# Fitting an antibody to a DUF4258 domain-containing protein

The surface this antibody Fv covers is part helix and part strand, with positively charged side chains scattered among aromatic and aliphatic ones. It belongs to a DUF4258 domain-containing protein. Every structure and binding outcome here is computed, not measured.

Target: MRIQFSRHAEFQMKLRDVSKEIVRTVVRKSEKTTHRDDRTIVAQKKVRWHARDVLCRVIYKKIDKNTIRIITTYITTKIDKYSL

Starting antibody: VH: EVQLVESGGGLVQPGGSLRLSCAASGFSVEFNFMHWVRQAPGKGLEWVAVVLSIAEQTNYADSVKGRFTISADTSKNTAYLQMNSLRAEDTAVYYCSRIYWDSDTGLDYWGQGTLVTVSS VL: DIQMTQSPSSLSASVGDRVTITCRASQDINNYLAWYQQKPGKAPKLLIYSATTLQSGVPSRFSGSRSGTDFTLTISSLQPEDFATYYCQQDYESFLSGTFGQGTKVEIK

Here is the predicted structure of the unmutated complex.
Amino acid sequence: MRIQFSRHAEFQMKLRDVSKEIVRTVVRKSEKTTHRDDRTIVAQKKVRWHARDVLCRVIYKKIDKNTIRIITTYITTKIDKYSL
Amino acid sequence: EVQLVESGGGLVQPGGSLRLSCAASGFSVEFNFMHWVRQAPGKGLEWVAVVLSIAEQTNYADSVKGRFTISADTSKNTAYLQMNSLRAEDTAVYYCSRIYWDSDTGLDYWGQGTLVTVSS
Amino acid sequence: DIQMTQSPSSLSASVGDRVTITCRASQDINNYLAWYQQKPGKAPKLLIYSATTLQSGVPSRFSGSRSGTDFTLTISSLQPEDFATYYCQQDYESFLSGTFGQGTKVEIK
Repeated sequence: MRIQFSRHAEFQMKLRDVSKEIVRTVVRKSEKTTHRDDRTIVAQKKVRWHARDVLCRVIYKKIDKNTIRIITTYITTKIDKYSL
Repeated sequence: EVQLVESGGGLVQPGGSLRLSCAASGFSVEFNFMHWVRQAPGKGLEWVAVVLSIAEQTNYADSVKGRFTISADTSKNTAYLQMNSLRAEDTAVYYCSRIYWDSDTGLDYWGQGTLVTVSS
Repeated sequence: DIQMTQSPSSLSASVGDRVTITCRASQDINNYLAWYQQKPGKAPKLLIYSATTLQSGVPSRFSGSRSGTDFTLTISSLQPEDFATYYCQQDYESFLSGTFGQGTKVEIK
């Protein structure tokens, strides 16, 4: 599966110091996914970020069978807000 | 076909409140950047606010921070601008526009605008 | 704080003239600049994005260029429908697409 990044996603990742490796891990090994429609997914996973345990949320769209594109990502400490 | 229709403009006193609506069709408000841009009579364009509702991300021009709140109702495919503590300098035509989430394009579709007049 | 300085504020031209409008950014914005046309009583219309890319449906007489932090909109042969006000806008921080130039009014000579 190819993971592409929108301009906005790259800007947000630089601003928040979120690596592409973290984003790929969240997409591939998510702990929870929410389908917003047939092509749009919110994936989330607890990750290590700056020596802290945080929740990383990644919003992406399916472009085709083998390709997704990241809309945006962010880090939050509000883990209970996004529980299953 | 992409369309944006603003509503909710009117006459209001300084210190008052007003809520603008931007009904969208032909695309999803939830997944795209919804913007408000205003234009005072005889003046230029001023960017006001943006929301990407799927990511719960917003931003505002300094001139409106703390007074205006942008939001979206995804079930109605509609963006909103809640304007509080209105001032005479907020008098303008308010345009709704969008940036497509996966594009380098600027504000590619615009509504026709709704007039807000703030006067004593 | 990215400021856009647009010049001239107005100009008079005849049909067929070559028209040039400039915007200068207060800092490097790469090529993240858009140009808009606005006619009286109408919403703005996107002409050019990414400094040089023509929006679909915009006539080829419009072009954009960049030299460092200086950006130029050129109309190669002015047409009657081109009398309007033109705005540049930086969108360097794509989520914070905000700062417009003050506009250039193009009037019939």

Numbering runs sequentially along each chain. Each round mutates the current lead, initially the starting antibody, and is compared with it.

## Heavy-chain p.Glu56Gln + light-chain p.Asp91Phe

What happens when two acids go neutral? Glu56 forms a salt bridge with target Lys81 and a hydrogen bond with target Tyr82. Asp91 holds target Arg7 by a salt bridge and a backbone hydrogen bond.

Predicted binding is weaker. Gln56 only grazes its partners, and Phe91 keeps just the backbone bond. Lost charge pairing is a plausible cause.

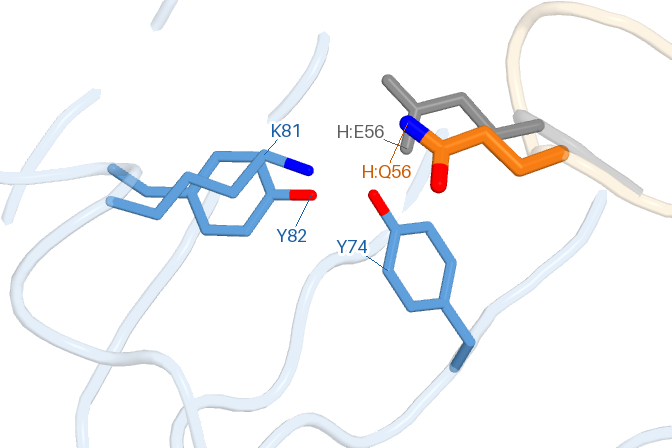
Heavy-chain p.Glu56Gln beside target Tyr74, Lys81 and Tyr82, with the old side chain gray, the new one orange and the target blue. In every panel, a dashed line is a polar contact in that particular model; some don't hold up in repeat predictions, and the text doesn't count them.

## Heavy-chain p.Trp101Ile + light-chain p.Tyr32Asp

How do two aromatics compare with smaller replacements? Trp101 lies against target Lys61, Ile63, Arg69 and Ile71, and Tyr32 against target Arg7.

The modelled interface deteriorates sharply. Asp32 gains a salt bridge to Arg7, but Ile101 reaches only Ile71. The new charge pair may not repay the lost packing.

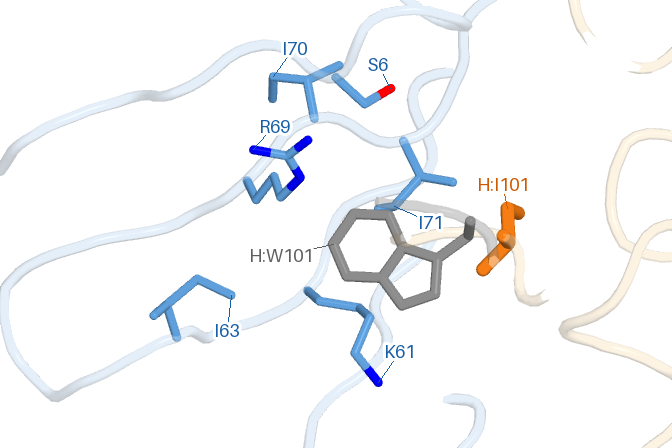
Heavy-chain p.Trp101Ile with target residues including Lys61, Ile63, Arg69 and Ile71.

## Heavy-chain p.Phe31Leu + light-chain p.Phe95Ile

What if aliphatic side chains replace phenylalanines? Phe31 touches target Arg36, Asp37, Thr40 and Lys61, while Phe95 touches target His8.

This variant underperforms in silico. Ile95 still meets His8, but Leu31 loses Lys61, and heavy-chain Trp101 and Asp102 stop packing against target Arg69. Looser packing on the strands may be responsible.

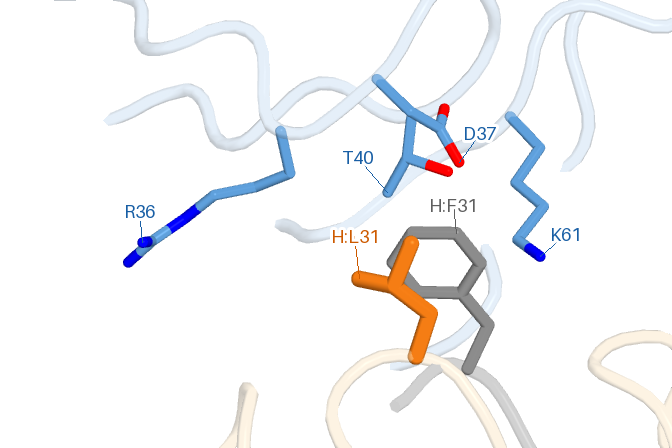
Heavy-chain p.Phe31Leu with target Arg36, Asp37, Thr40 and Lys61.

## Heavy-chain p.Phe33Pro + light-chain p.Tyr92Asp + p.Ser94Leu

How does the helix-facing side respond to change? Phe33 rests on target His8. Tyr92 brushes target Arg7, and Ser94 brushes both.

By the score, the result is far inferior. No reliable pose emerges, so contacts cannot explain it, though proline could distort the heavy-chain loop.

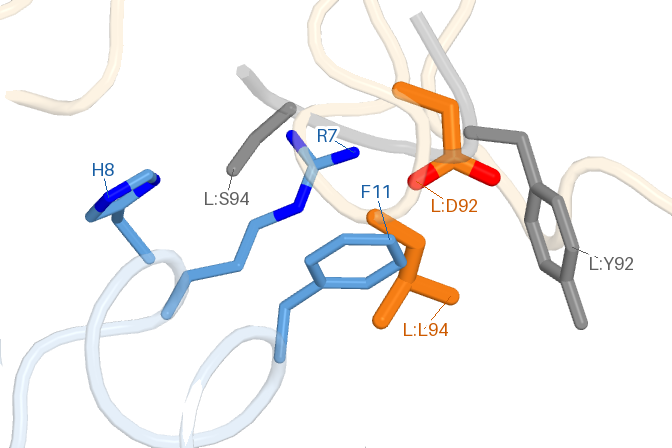
Light-chain p.Tyr92Asp + p.Ser94Leu, overlaid on the earlier pose, near target Arg7, His8 and Phe11.

## Heavy-chain p.Leu52Thr + p.Ile54Thr + p.Ala55Met

What does recasting CDR-H2 do? Leu52 contacts target Thr72, Ile54 sits against target Arg36, Val42 and Ile59, and Ala55 meets target Tyr74.

Predicted binding is much weaker, and the placement is uncertain. Polar threonines may suit this largely hydrophobic patch poorly, or methionine may crowd it.

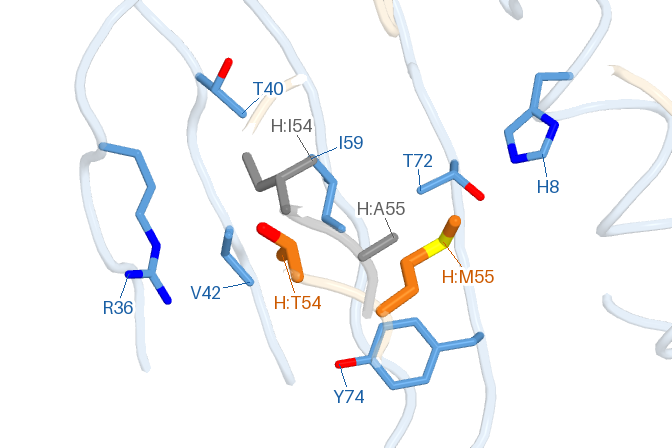
Heavy-chain p.Ile54Thr + p.Ala55Met with target residues including Arg36, Val42, Ile59 and Tyr74.

## Heavy-chain p.Trp101Phe + light-chain p.Tyr92His

What about exchanging rings for smaller rings? Trp101 spans target Lys61, Ile63, Arg69 and Ile71, while Tyr92 hardly reaches target Arg7.

The modelled interface improves, making this the current lead. Phe101 settles on target Thr40 and Ile71, and His92 skims target Phe11. Heavy-chain Tyr100 gains a hydrogen bond to Lys61, and heavy-chain Asp102 a salt bridge. Phenylalanine may leave these neighbors room while covering more than isoleucine does, though its effect is not isolated.

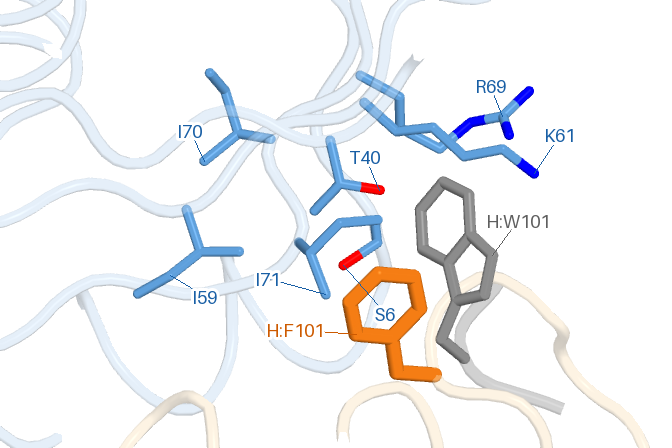
Heavy-chain p.Trp101Phe with target residues including Thr40, Lys61 and Ile71.

## Heavy-chain p.Asn32Tyr + light-chain p.Asn30Lys

Do positions outside the contact surface matter? Neither asparagine touches the target consistently.

The pair outperforms the current lead in silico and is carried forward. Neither new residue makes steady contact, and light-chain Ser94 loses a hydrogen bond to the backbone of target His8. The contacts leave this gain unexplained.

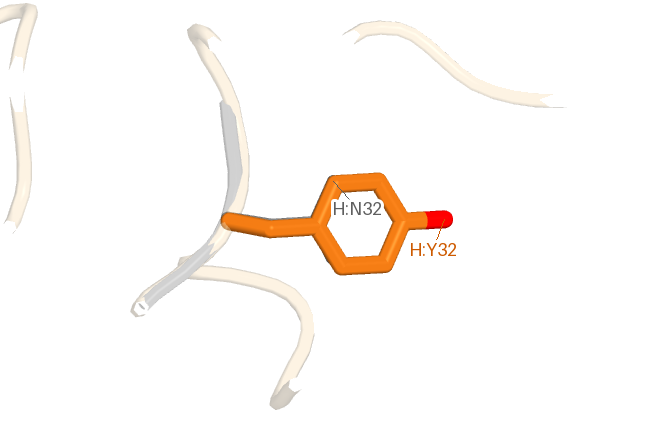
Heavy-chain p.Asn32Tyr, with no target residue close enough to draw.

## Heavy-chain p.Glu30Met + light-chain p.Phe95Thr

What comes of trading an acid for methionine and a ring for threonine? Glu30 forms a salt bridge with target Arg36, and Phe95 now leans on target Arg7.

Predicted binding weakens. Met30 touches Arg36 without offsetting its charge, and Thr95 has no steady partner. Either loss could contribute.

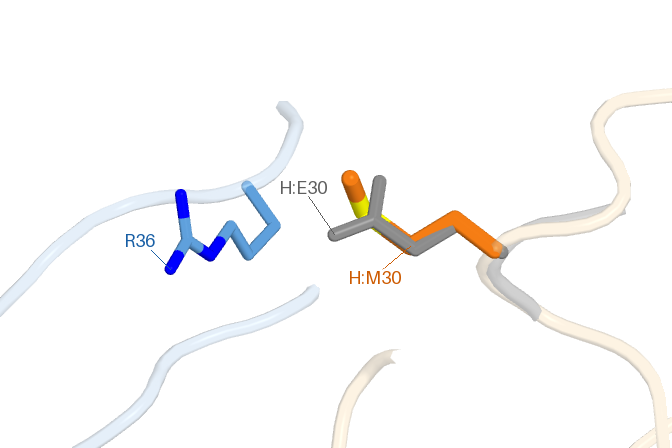
Heavy-chain p.Glu30Met beside target Arg36.

## Heavy-chain p.Asp102Glu + light-chain p.Phe95Gln

How do a longer acid and an amide fare? Asp102 packs against target Lys61, Arg69 and Ile71, with salt bridges to the basic pair. Phe95 contacts target Arg7.

They underperform heavily in silico. Glu102 keeps the salt bridges but no longer packs against Arg69, and Gln95 still meets Arg7. Such modest changes hardly explain so large a drop.

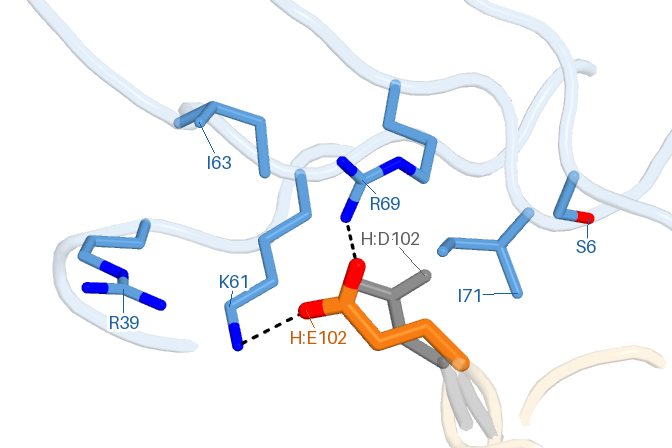
Heavy-chain p.Asp102Glu with target residues including Lys61, Arg69 and Ile71.

## Heavy-chain p.Asp104Gly + light-chain p.Tyr32Arg

What if the charges around target Arg7 shift? Asp104 forms a salt bridge with it in the current lead, and Tyr32 lies alongside it.

The modelled interface deteriorates badly. Gly104 loses contact, while Arg32 packs against Arg7, bringing like charges together. Removing the acid may leave that pairing poorly compensated.

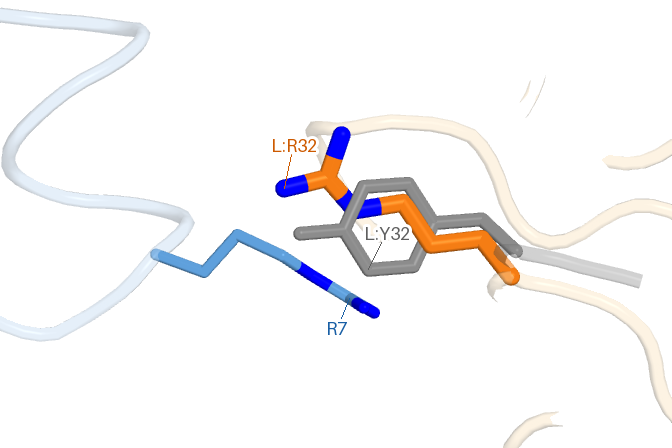
Light-chain p.Tyr32Arg beside target Arg7.

## Heavy-chain p.Phe33Leu + p.Glu56Trp + light-chain p.Tyr32Trp

What do a leucine and two tryptophans bring? Phe33 touches target His8, and Tyr32 touches target Arg7. Glu56 pairs with target Lys81 and both bonds to and rests on target Tyr82.

The combination is far inferior by the score. Trp32 retains Arg7 and Trp56 lies against target Tyr74 and Tyr82, but Leu33 loses His8. Added bulk apparently cannot replace that contact and Glu56's polar bonds.

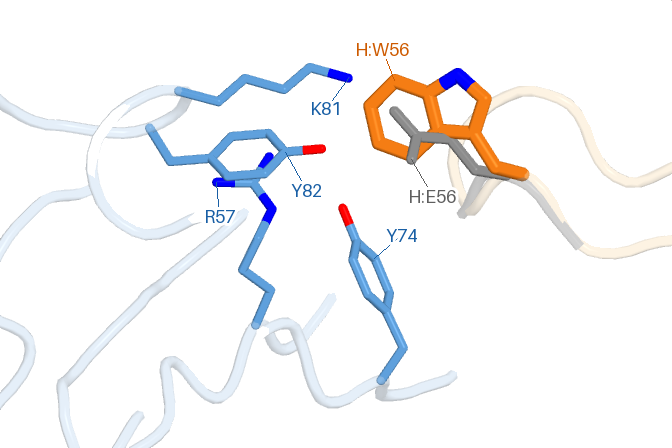
Heavy-chain p.Glu56Trp with target Arg57, Tyr74, Lys81 and Tyr82.

## Heavy-chain p.Phe33Leu + p.Glu56Leu + light-chain p.Tyr32Val

And if the same positions all turn aliphatic? Phe33 again starts on target His8, Glu56 on target Lys81 and Tyr82, and Tyr32 on target Arg7.

Predicted binding is far weaker, with no dependable pose to interpret. Every variant lacking Phe33 fares badly, which suggests that its ring matters, although it never changes alone.

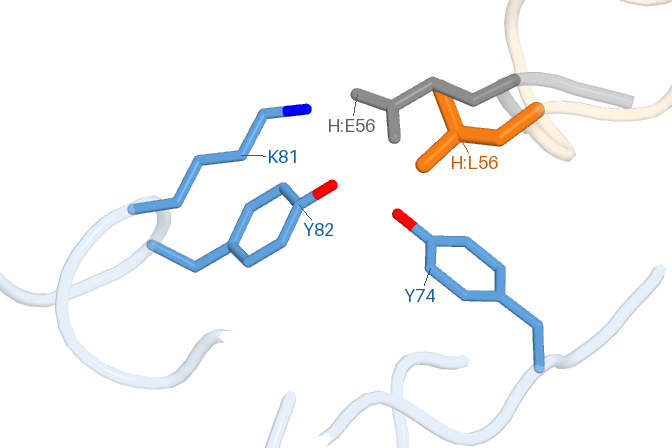
Heavy-chain p.Glu56Leu, overlaid on the earlier pose, near target Tyr74, Lys81 and Tyr82.

## Heavy-chain p.Asp102Glu + light-chain p.Leu96Tyr

How does the longer acid behave with a different companion? Asp102 engages target Lys61, Arg69 and Ile71, and Leu96 touches target His8.

The design underperforms in silico. Tyr96 packs against target Phe11 and Gln12, hydrogen-bonding to the latter. Glu102 keeps its salt bridges but packs only against Lys61. Both glutamate variants lose packing, hinting that the shorter aspartate fits better.

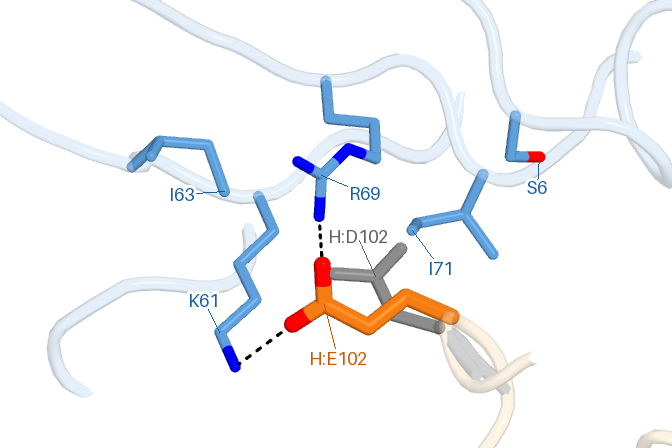
Heavy-chain p.Asp102Glu near target residues including Lys61, Ile63, Arg69 and Ile71.

## Light-chain p.Asp91Gln + p.Phe95Trp

What do an amide and a larger ring do in CDR-L3? Asp91 makes a salt bridge and a backbone hydrogen bond with target Arg7, which Phe95 also touches.

Predicted binding is essentially unchanged, and the current lead stays. Gln91 keeps only the backbone bond, and Trp95 just grazes target His8. Asp91's charge may therefore be dispensable here, perhaps because heavy-chain Asp104 also pairs with Arg7.

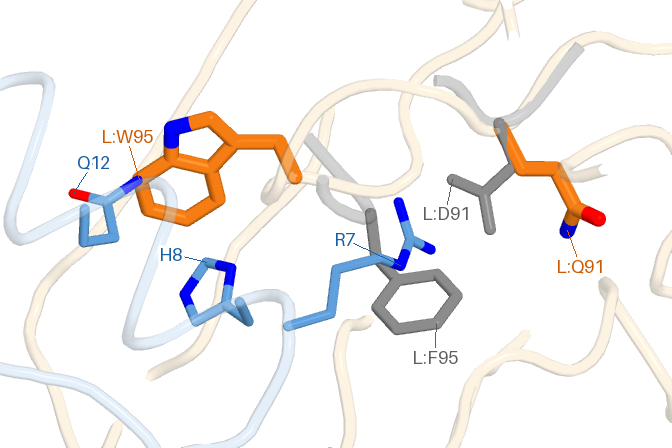
Light-chain p.Asp91Gln + p.Phe95Trp with target Arg7, His8 and Gln12.

## Heavy-chain p.Ser53Pro + light-chain p.Tyr32Arg + p.Phe95Pro

What follows from two prolines and an arginine? Ser53 has no steady target contact, while Tyr32 and Phe95 both rest on target Arg7.

The variant is superior by the score and becomes the current lead. Pro95 nestles against target Arg7, His8 and Phe11. Pro53 makes no steady contact, but nearby heavy-chain Gln57 gains a hydrogen bond to the backbone of target Thr73. The prolines may steady useful loop shapes. Arg32 again packs against the like-charged Arg7, possibly tolerated because heavy-chain Asp104 remains. No mutation can claim the gain alone.

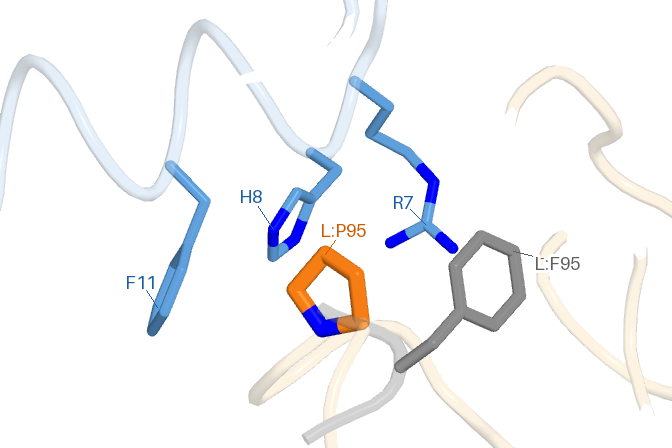
Light-chain p.Phe95Pro with target Arg7, His8 and Phe11.

## The resulting design

The best design overall carries heavy-chain p.Asn32Tyr + p.Ser53Pro + p.Trp101Phe and light-chain p.Asn30Lys + p.Tyr32Arg + p.Tyr92His + p.Phe95Pro. It far outperforms the starting antibody in silico, with a confidently predicted interface.

Final antibody: VH: EVQLVESGGGLVQPGGSLRLSCAASGFSVEFYFMHWVRQAPGKGLEWVAVVLPIAEQTNYADSVKGRFTISADTSKNTAYLQMNSLRAEDTAVYYCSRIYFDSDTGLDYWGQGTLVTVSS VL: DIQMTQSPSSLSASVGDRVTITCRASQDIKNRLAWYQQKPGKAPKLLIYSATTLQSGVPSRFSGSRSGTDFTLTISSLQPEDFATYYCQQDHESPLSGTFGQGTKVEIK

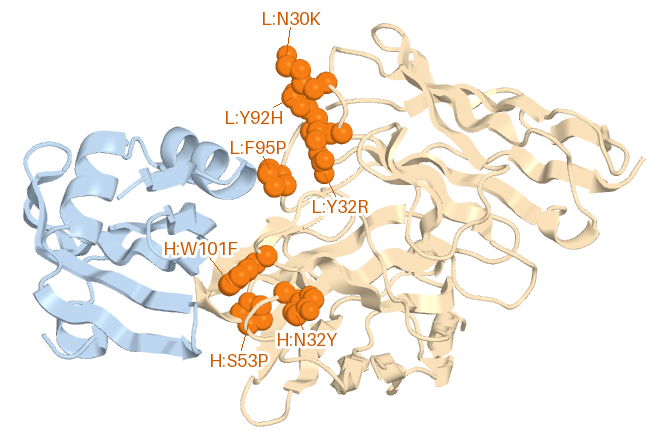
The final complex, with the target pale blue, the antibody pale orange and the changed side chains as orange spheres.

## What this target wants

The predictions favor acids facing the target's basic residues: heavy-chain Glu30 at Arg36, Asp102 at Lys61 and Arg69, and Asp104 at Arg7. On the strands, they favor hydrophobic heavy-chain packing, with Phe31 and Phe101 around target Thr40 and Ile54 on target Ile59. Heavy-chain Gln57 and Tyr100 add hydrogen bonds. Against the helix bearing target His8, they favor aromatic heavy-chain Phe33 and compact light-chain Pro95.

Since mutations always come in groups, the cautions are provisional. The predictions argue against lengthening heavy-chain Asp102, removing the rings at heavy-chain 31, 33 or 101, putting threonines at heavy-chain 52 and 54, and crowding target Arg7 with positive charge while removing a neighboring acid. Replacing heavy-chain Glu56 also accompanies weaker predicted binding, although it is not among the final design's main contacts.